Designing a minibinder for an Oscillospiraceae phosphoesterase

The target is a phosphoesterase from Oscillospiraceae, possibly a single domain of it.

Target sequence: MRIVVFSDSHNEFFAIKRILDLNQGRADLFLHLGDGNREFEDIRDLYPGCAFLGVAGNCDRLCREKGEREFTEGGVRILMTHGHAYGVKNGLSSLVREAEKRGIGLVLYGHTHHAKITRQDGVVLFNPGTLRPSCDQTATYGIVDLVDGAINCKIVEA

Starting binder: MSEREEEIERQLKEFRRDMAILKRFFAEKVASGKMTEEDAASRARQYAQILMDKYRNAILPLL

Predicted complex (target, then binder):
């Protein structure tokens, strides 16, 4: 199973469109981790054959998405969160603790704008970064492959 | 045409294509009643500003 994940798009409509154009027909699921739900919602109309899930970030006004989602794919229990509710800018310990409590194997989070893969206490925590480029940050997204319970995460330049 | 000039032309062609995509997308949303003209114009301006900044930043160093 292949999941494409991106976050913190901040009006980067065409960055999302490029990711969909590159990965449609190869990916089973497209995830948005918050702070850009307007452009994510807009893009869905261009790709009716794709499957999408999103969560609300701290900057998403008038967003109808949930604050977090928990689901199972490829034998892996997954938590999606923007991460602001868990204080991820100050470290991942709250999120790791919650993941252990719930039996989560993979946590997908955003908010920090820093692409990162962390493996701690049997939990994989993956931040795909941001789609908004800056002098200090390359725009990135993530690919997650789930094979027989194995979790493979890759950071990809957008 | 130089390699630099070819790159500028490529960037401009892509910019015009992307702007046309935006215009068509929001025109269809308004025509179908899924979005008001006011909301469509506001979102279109936001996305267009990102495009203009992107392509200006890509082209300016090539001038």
């Amino acid at each position: 199973m292949r999941i494409v994940v991106f976050s913190d798009s901040h009006n980067e409509f065409f960055a999302i469109k490029r990711i969909l154009d590159l990965n449609q027909g190869r990916a089973d699921l497209f995830l948005h981790l918050g702070d850009g739900n307007r452009e994510f919602e807009d893009i869905r109309d261009l790709y009716p054959g794709c499957a999408f899930l999103g969560v609300a970030g701290n900057c998403d006004r008038l967003c109808r998405e949930k604050g977090e989602r928990e689901f199972t794919e490829g034998g892996v229990r997954i938590l999606m969160t923007h991460g602001h509710a868990y204080g991820v800018k100050n470290g991942l310990s709250s999120l790791v603790r919650e993941a252990e409590k719930r039996g989560i194997g993979l946590v997908l989070y955003g908010h920090t704008h820093h692409a990162k893969i962390t493996r701690q206490d049997g939990v994989v925590l993956f931040n795909p970064g941001t789609l908004r480029p800056s002098c200090d940050q390359t725009a990135t997204y993530g690919i997650v492959d789930l094979v027989d319970g194995a979790i493979n995460c890759k950071i990809v330049e957008a | 045409m130089s390699e630099r000039e070819e790159e500028i032309e490529r960037q401009l062609k892509e910019f015009r294509r992307d702007m046309a995509i935006l215009k068509r997308f929001f025109a269809e949303k308004v025509a179908s009643g899924k979005m008001t003209e006011e909301d469509a114009a506001s979102r279109a301006r936001q996305y267009a500003q990102i495009l203009m900044d992107k392509y200006r930043n890509a082209i300016l160093p090539l001038l």

All structures and binding changes here are computational predictions, not experimental observations.

In the binder's first helix, Phe25 rests against target Phe13, Asp42 and Leu46, and Lys29 forms a salt bridge with target Asp45. Does the F25L+K29S variant retain, exceed or fall short of the starting design's predicted binding? It exceeds it and becomes the reference, the design that new variants are built on and compared with. Leu25 keeps Phe13 and Leu46, while Ser29 only grazes Asp45, and binder Ile21 loses contact with target Phe14. The Lys29 salt bridge appears dispensable, but neither substitution can be credited alone.

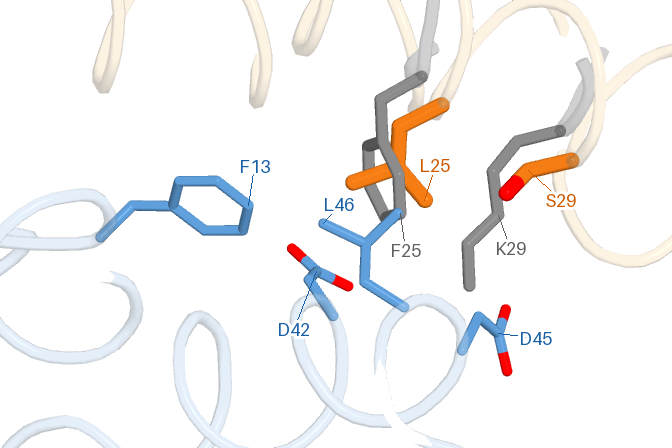
F25L+K29S beside target Phe13, Asp42, Asp45 and Leu46, with old side chains in gray, new ones in orange and target residues in blue. Throughout, dashed lines are the polar contacts of just the one model drawn; the discussion ignores those that don't recur across predictions.

Met52, in the binder's second helix, has no lasting contact with the target. Which direction does predicted binding move with M52F? It stays about flat, and the reference is unchanged. Phe52 finds no partner either, which probably explains the indifference, although binder Gln46 loses a hydrogen bond to target Arg38.

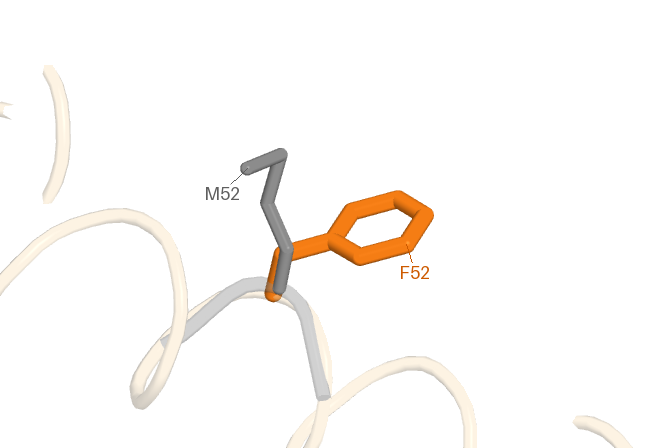
M52F, with no target residue near enough to be drawn.

Binder Lys54, also in the second helix, has no steady partner in the reference, though it lies near target Arg18 in the starting design. True or false: K54E would boost predicted affinity? True, and the substitution is carried forward. Glu54 forms a salt bridge with Arg18, and binder Ile50 gains contact with target Glu12. Placing a negative charge by the arginine seems to outweigh bringing it close to the similarly charged Glu12.

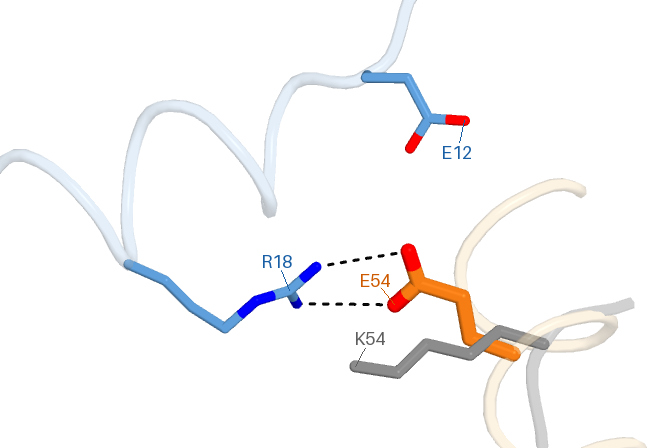
K54E with target Glu12 and Arg18.

Binder Ile50 lies against Asn11 and Glu12 in a target loop. Does the I50V variant hold on more tightly? Seemingly not; its modelled grip stays similar, and the reference keeps isoleucine. Valine, one carbon smaller, still reaches Asn11 but not Glu12, suggesting that the Glu12 contact contributes little.

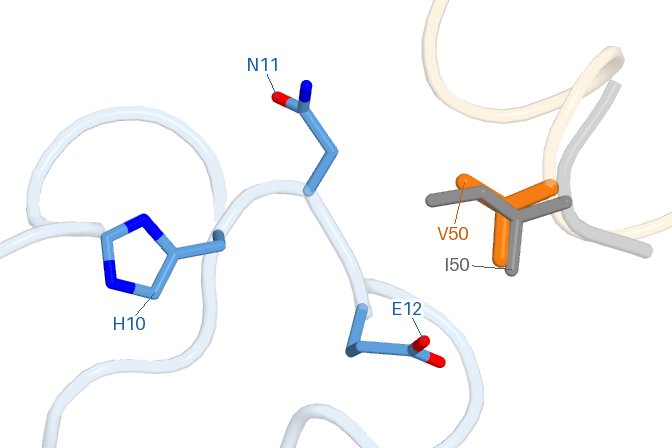
I50V with target His10, Asn11 and Glu12.

Tyr47, in the binder's second helix, touches target Asn11, Phe13, Glu39 and Asp42, and makes hydrogen bonds to Asp42 and the backbone of Glu39. Is the Y47F variant predicted to bind worse? Yes, far worse, and Tyr47 stays. The variant cannot be placed on the target with confidence. Phenylalanine keeps the ring and lacks only the hydroxyl, so that group's hydrogen bonds probably anchor the interface.

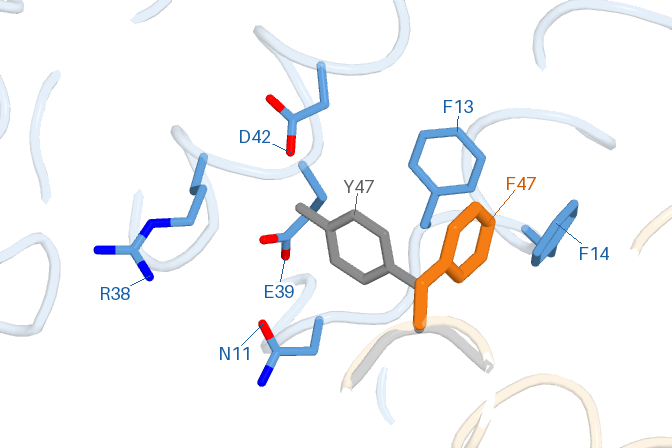
Y47F, laid onto the reference pose, with target Asn11, Phe13, Phe14, Arg38, Glu39 and Asp42.

A helical turn further along, binder Leu51 leans on target Phe14. Does the L51A variant retain, exceed or fall short of the reference's computed binding? It exceeds it and becomes the reference. Ala51 still touches Phe14, while binder Ile50 loses contact with target Glu12 and binder Glu54 is no longer close to that acid. A smaller side chain may let the helix settle more comfortably and ease the repulsion.

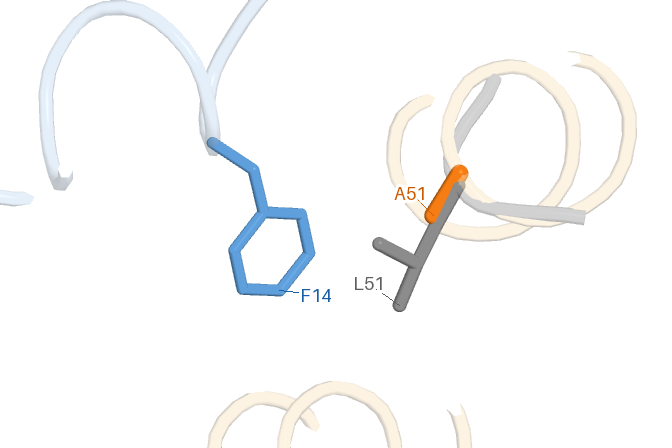
L51A with target Phe14.

Asp18, in the binder's first helix, also meets target Phe14. Which direction does predicted binding move with D18L? Downward, so Asp18 stays. Leucine might seem the natural partner for an aromatic ring, and it does keep that contact. However, binder Arg17 now lies near target Lys17 and binder Glu54 near target Glu12, and these like-charge pairings may cost more than Ile50's renewed contact with Glu12 returns.

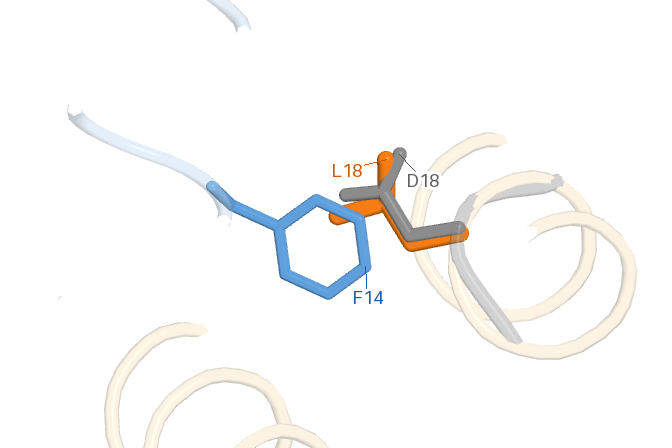
D18L with target Phe14.

From the loop between the binder's helices, Lys34 makes a salt bridge with target Asp45. True or false: K34L would boost predicted affinity? False; it drops sharply, and the lysine is kept. Leu34 has no steady partner, and binder Glu54 again approaches target Glu12. Losing the salt bridge is the likely cause, especially as the binder no longer has Lys29 to pair with Asp45.

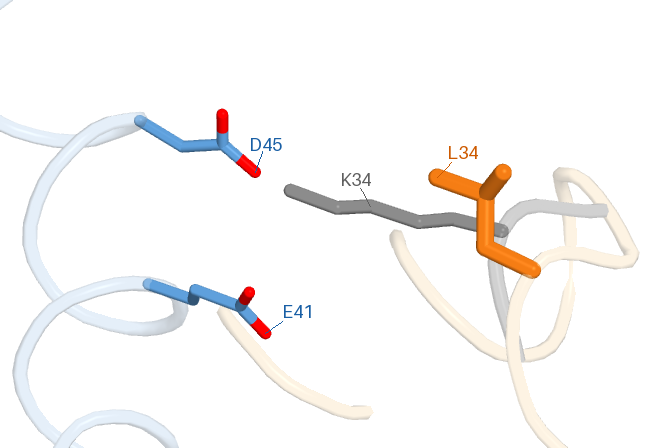
K34L with target Glu41 and Asp45.

In the binder's first helix, Asp18 touches target Phe14 and Phe26 touches target Asp42. Does the D18F+F26R variant hold on more tightly? Seemingly not; its modelled grip loosens greatly, and it is set aside. No reliable binding arrangement emerges. A hydrophobic residue at 18 may again be unwelcome, or removing the ring at 26 may disturb packing, but the two effects cannot be separated.

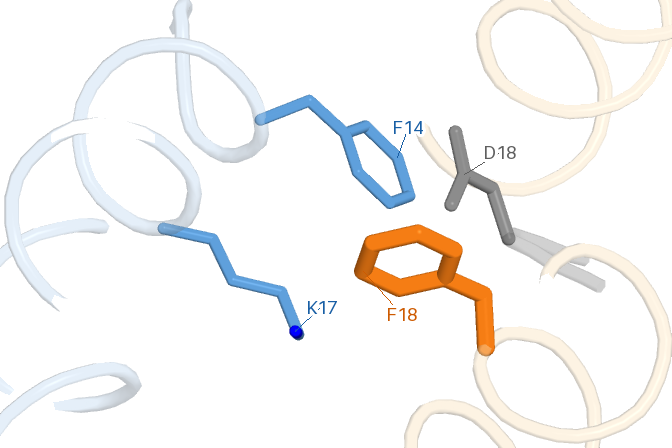
D18F with target Phe14 and Lys17.

Binder Leu22 sits against target Phe13 and Phe14, Ser29 brushes target Asp45, and Glu54 pairs with target Arg18. Is the L22A+S29N+E54Q variant predicted to bind worse? Yes, much worse, and the reference stands. Its position on the target is uncertain. Trimming a hydrophobic contact and neutralizing a salt bridge are both plausible costs, though no single substitution can be blamed.

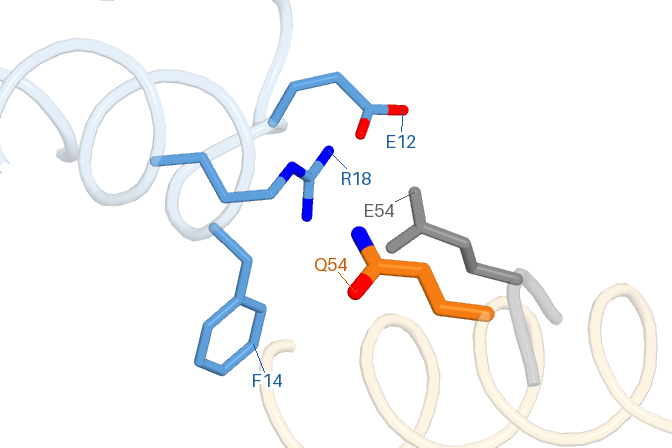
E54Q with target Glu12, Phe14 and Arg18.

Arg43, in the binder's second helix, forms a salt bridge with target Asp42 but also lies against the positively charged target Arg38. Does the R43H variant retain, exceed or fall short of the reference's predicted binding? It roughly retains it, and Arg43 stays. His43 makes hydrogen bonds to both residues, while binder Glu54 moves near target Glu12. The new bonds and reduced repulsion from Arg38 may offset the lost salt bridge.

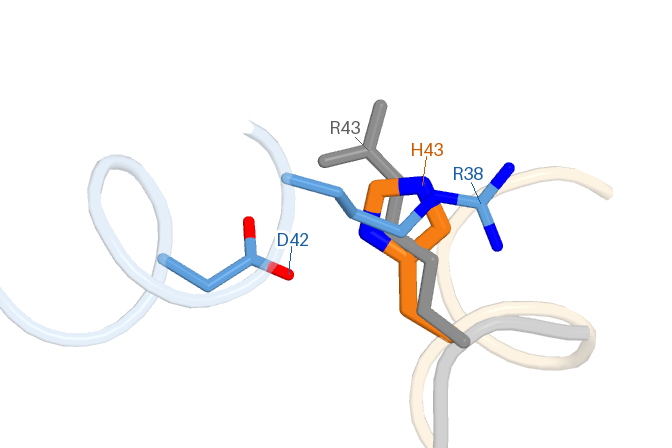
R43H with target Arg38 and Asp42.

Binder Asp18 still rests on target Phe14. Which direction does computed binding move with D18N? It stays about level, leaving the reference as it is. Asn18 keeps the contact with a similar shape and no charge. Together with the leucine result, this suggests that a small polar side chain matters more here than a negative charge.

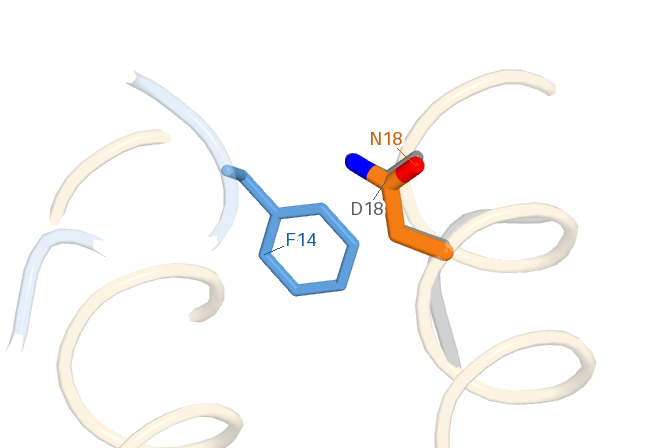
D18N with target Phe14.

Binder Leu22 contacts target Phe13 and Phe14, and Leu25 contacts target Phe13 and Leu46. True or false: L22W+L25A would boost predicted affinity? False; it falls steeply, and both leucines stay. The variant has no dependable placement. Tryptophan may crowd the phenylalanines, or alanine may leave a gap by Leu46; either could spoil the fit to this hydrophobic patch.

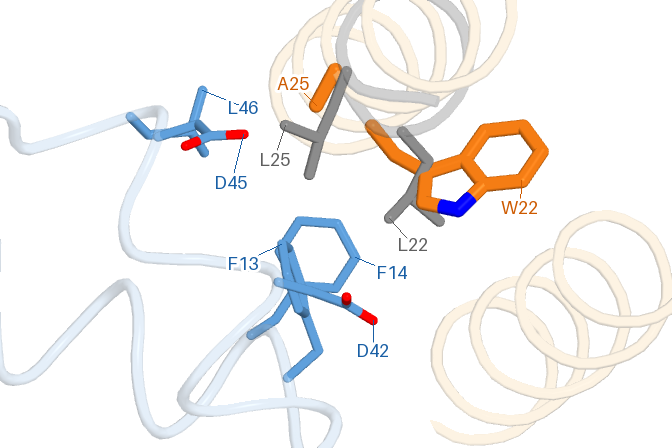
L22W+L25A, laid onto the reference pose, with target Phe13, Phe14, Asp42, Asp45 and Leu46.

In the reference, Leu25 meets target Phe13 and Leu46, Ile50 meets target Asn11, and Glu54 bridges to target Arg18. Does the L25F+I50V+E54D variant hold on more tightly? Seemingly yes, by prediction, and it becomes the reference. Phe25 lies across target Asp42, Asp45 and Leu46, and Val50 touches Asn11 and Glu12. The shorter Asp54 loses the salt bridge and sits near Glu12. Elsewhere, binder Ile21 regains target Phe14, while binder Phe26 loses Asp42 and Ala51 keeps only a faint touch on Phe14. These mixed changes do not clearly explain the gain. Valine made little difference earlier, but on another background, so the credit remains shared.

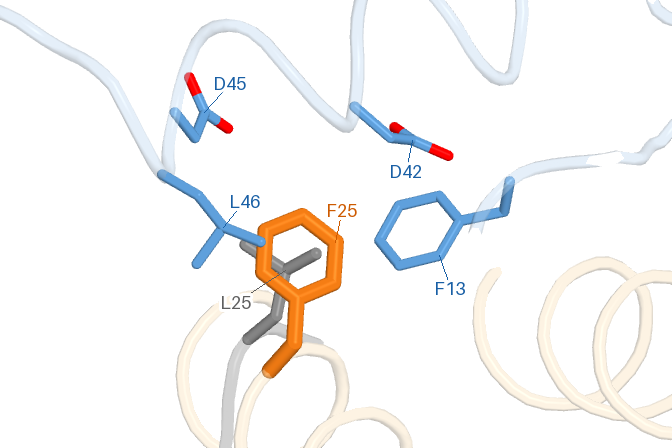
L25F with target Phe13, Asp42, Asp45 and Leu46.

Binder Glu14 just skims target Arg18, Phe25 covers target Asp42, Asp45 and Leu46, and Arg43 pairs with Asp42 beside target Arg38. Is the E14K+F25N+R43K variant predicted to bind worse? Yes, by a wide margin, and it is dropped. No trustworthy pose is found. A positive charge near Arg18, a polar residue facing Leu46 and altered salt-bridge geometry could each contribute.

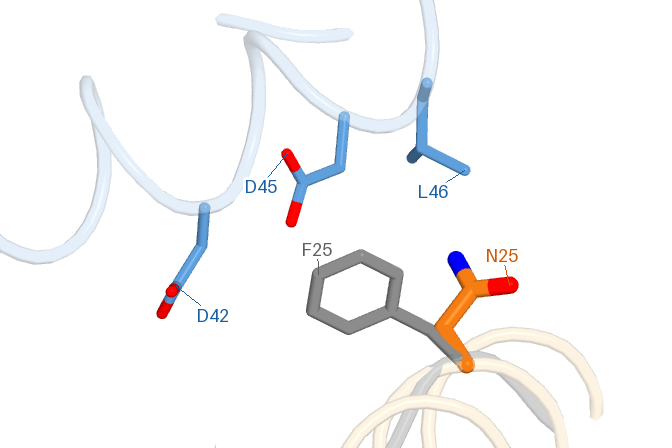
F25N, laid onto the reference pose, with target Asp42, Asp45 and Leu46.

Binder Ile21 touches target Phe14 and Lys17, Arg43 engages target Arg38 and Asp42, and Ala51 lightly meets Phe14. Does the I21L+R43Y+A51G variant retain, exceed or fall short of the reference's predicted binding? It falls far short and is not kept. The binder adopts a different pose, with Leu21 and Gly51 out of steady contact. Tyr43 touches target Phe13, Glu39 and Asp42 and makes a hydrogen bond to Asp42. It may be competing for Tyr47's site, and glycine may weaken the helix, but neither idea is tested alone.

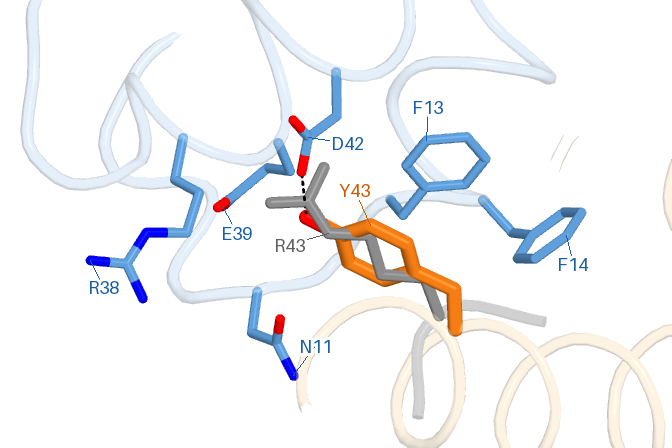
R43Y, with the old binder laid onto the new pose, beside target Asn11, Phe13, Phe14, Arg38, Glu39 and Asp42.

Glu14, in the binder's first helix, makes only glancing contact with target Arg18. Which direction does predicted binding move with E14D? It stays about flat, and Glu14 remains. The shorter Asp14 has no steady partner, so the original contact probably adds little.

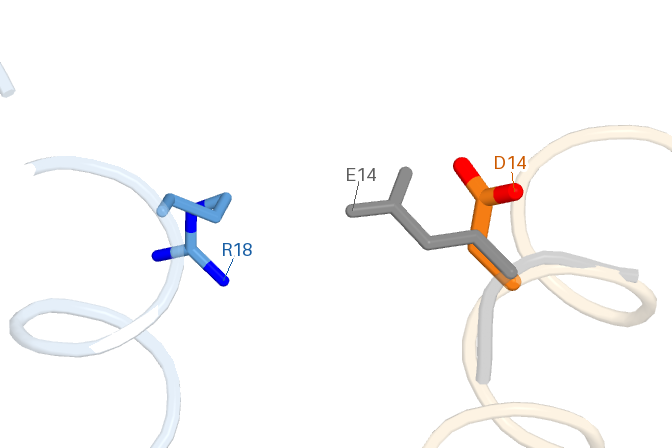
E14D with target Arg18.

The best design overall is therefore the reference produced by L25F+I50V+E54D. With Phe25 restored, it differs from the start by K29S+I50V+L51A+K54D. It is predicted to bind far better than the starting design, and its interface is modelled with confidence.

Final binder: MSEREEEIERQLKEFRRDMAILKRFFAESVASGKMTEEDAASRARQYAQVAMDDYRNAILPLL

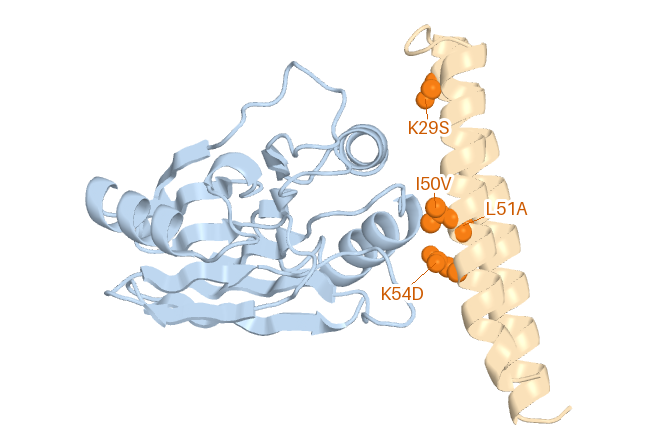
The whole final complex, with the target in pale blue, the binder in pale orange and side chains that differ from the start as orange spheres.

Against this target, the predictions favor a binder with tyrosine at 47, making hydrogen bonds to target Asp42 and the Glu39 backbone, and lysine at 34, paired with target Asp45. Removing either the hydroxyl or that positive charge is heavily penalized. They also favor hydrophobic cover for target Phe13, Phe14 and Leu46 from binder Ile21, Leu22 and either phenylalanine or leucine at 25, although that evidence comes from combined substitutions.

Around this core, the predictions favor a small polar residue at binder position 18 and alanine over leucine at 51, so extra hydrophobic bulk beside target Phe14 is best avoided. Position 54 does better with an acid than with lysine, though its salt bridge to target Arg18 is not essential. Arginine or histidine suits 43, facing target Arg38 and Asp42, and isoleucine or valine suits 50, by target Asn11. Serine is sufficient at 29, and the lone substitutions tried at 14 and 52 leave predicted binding much the same.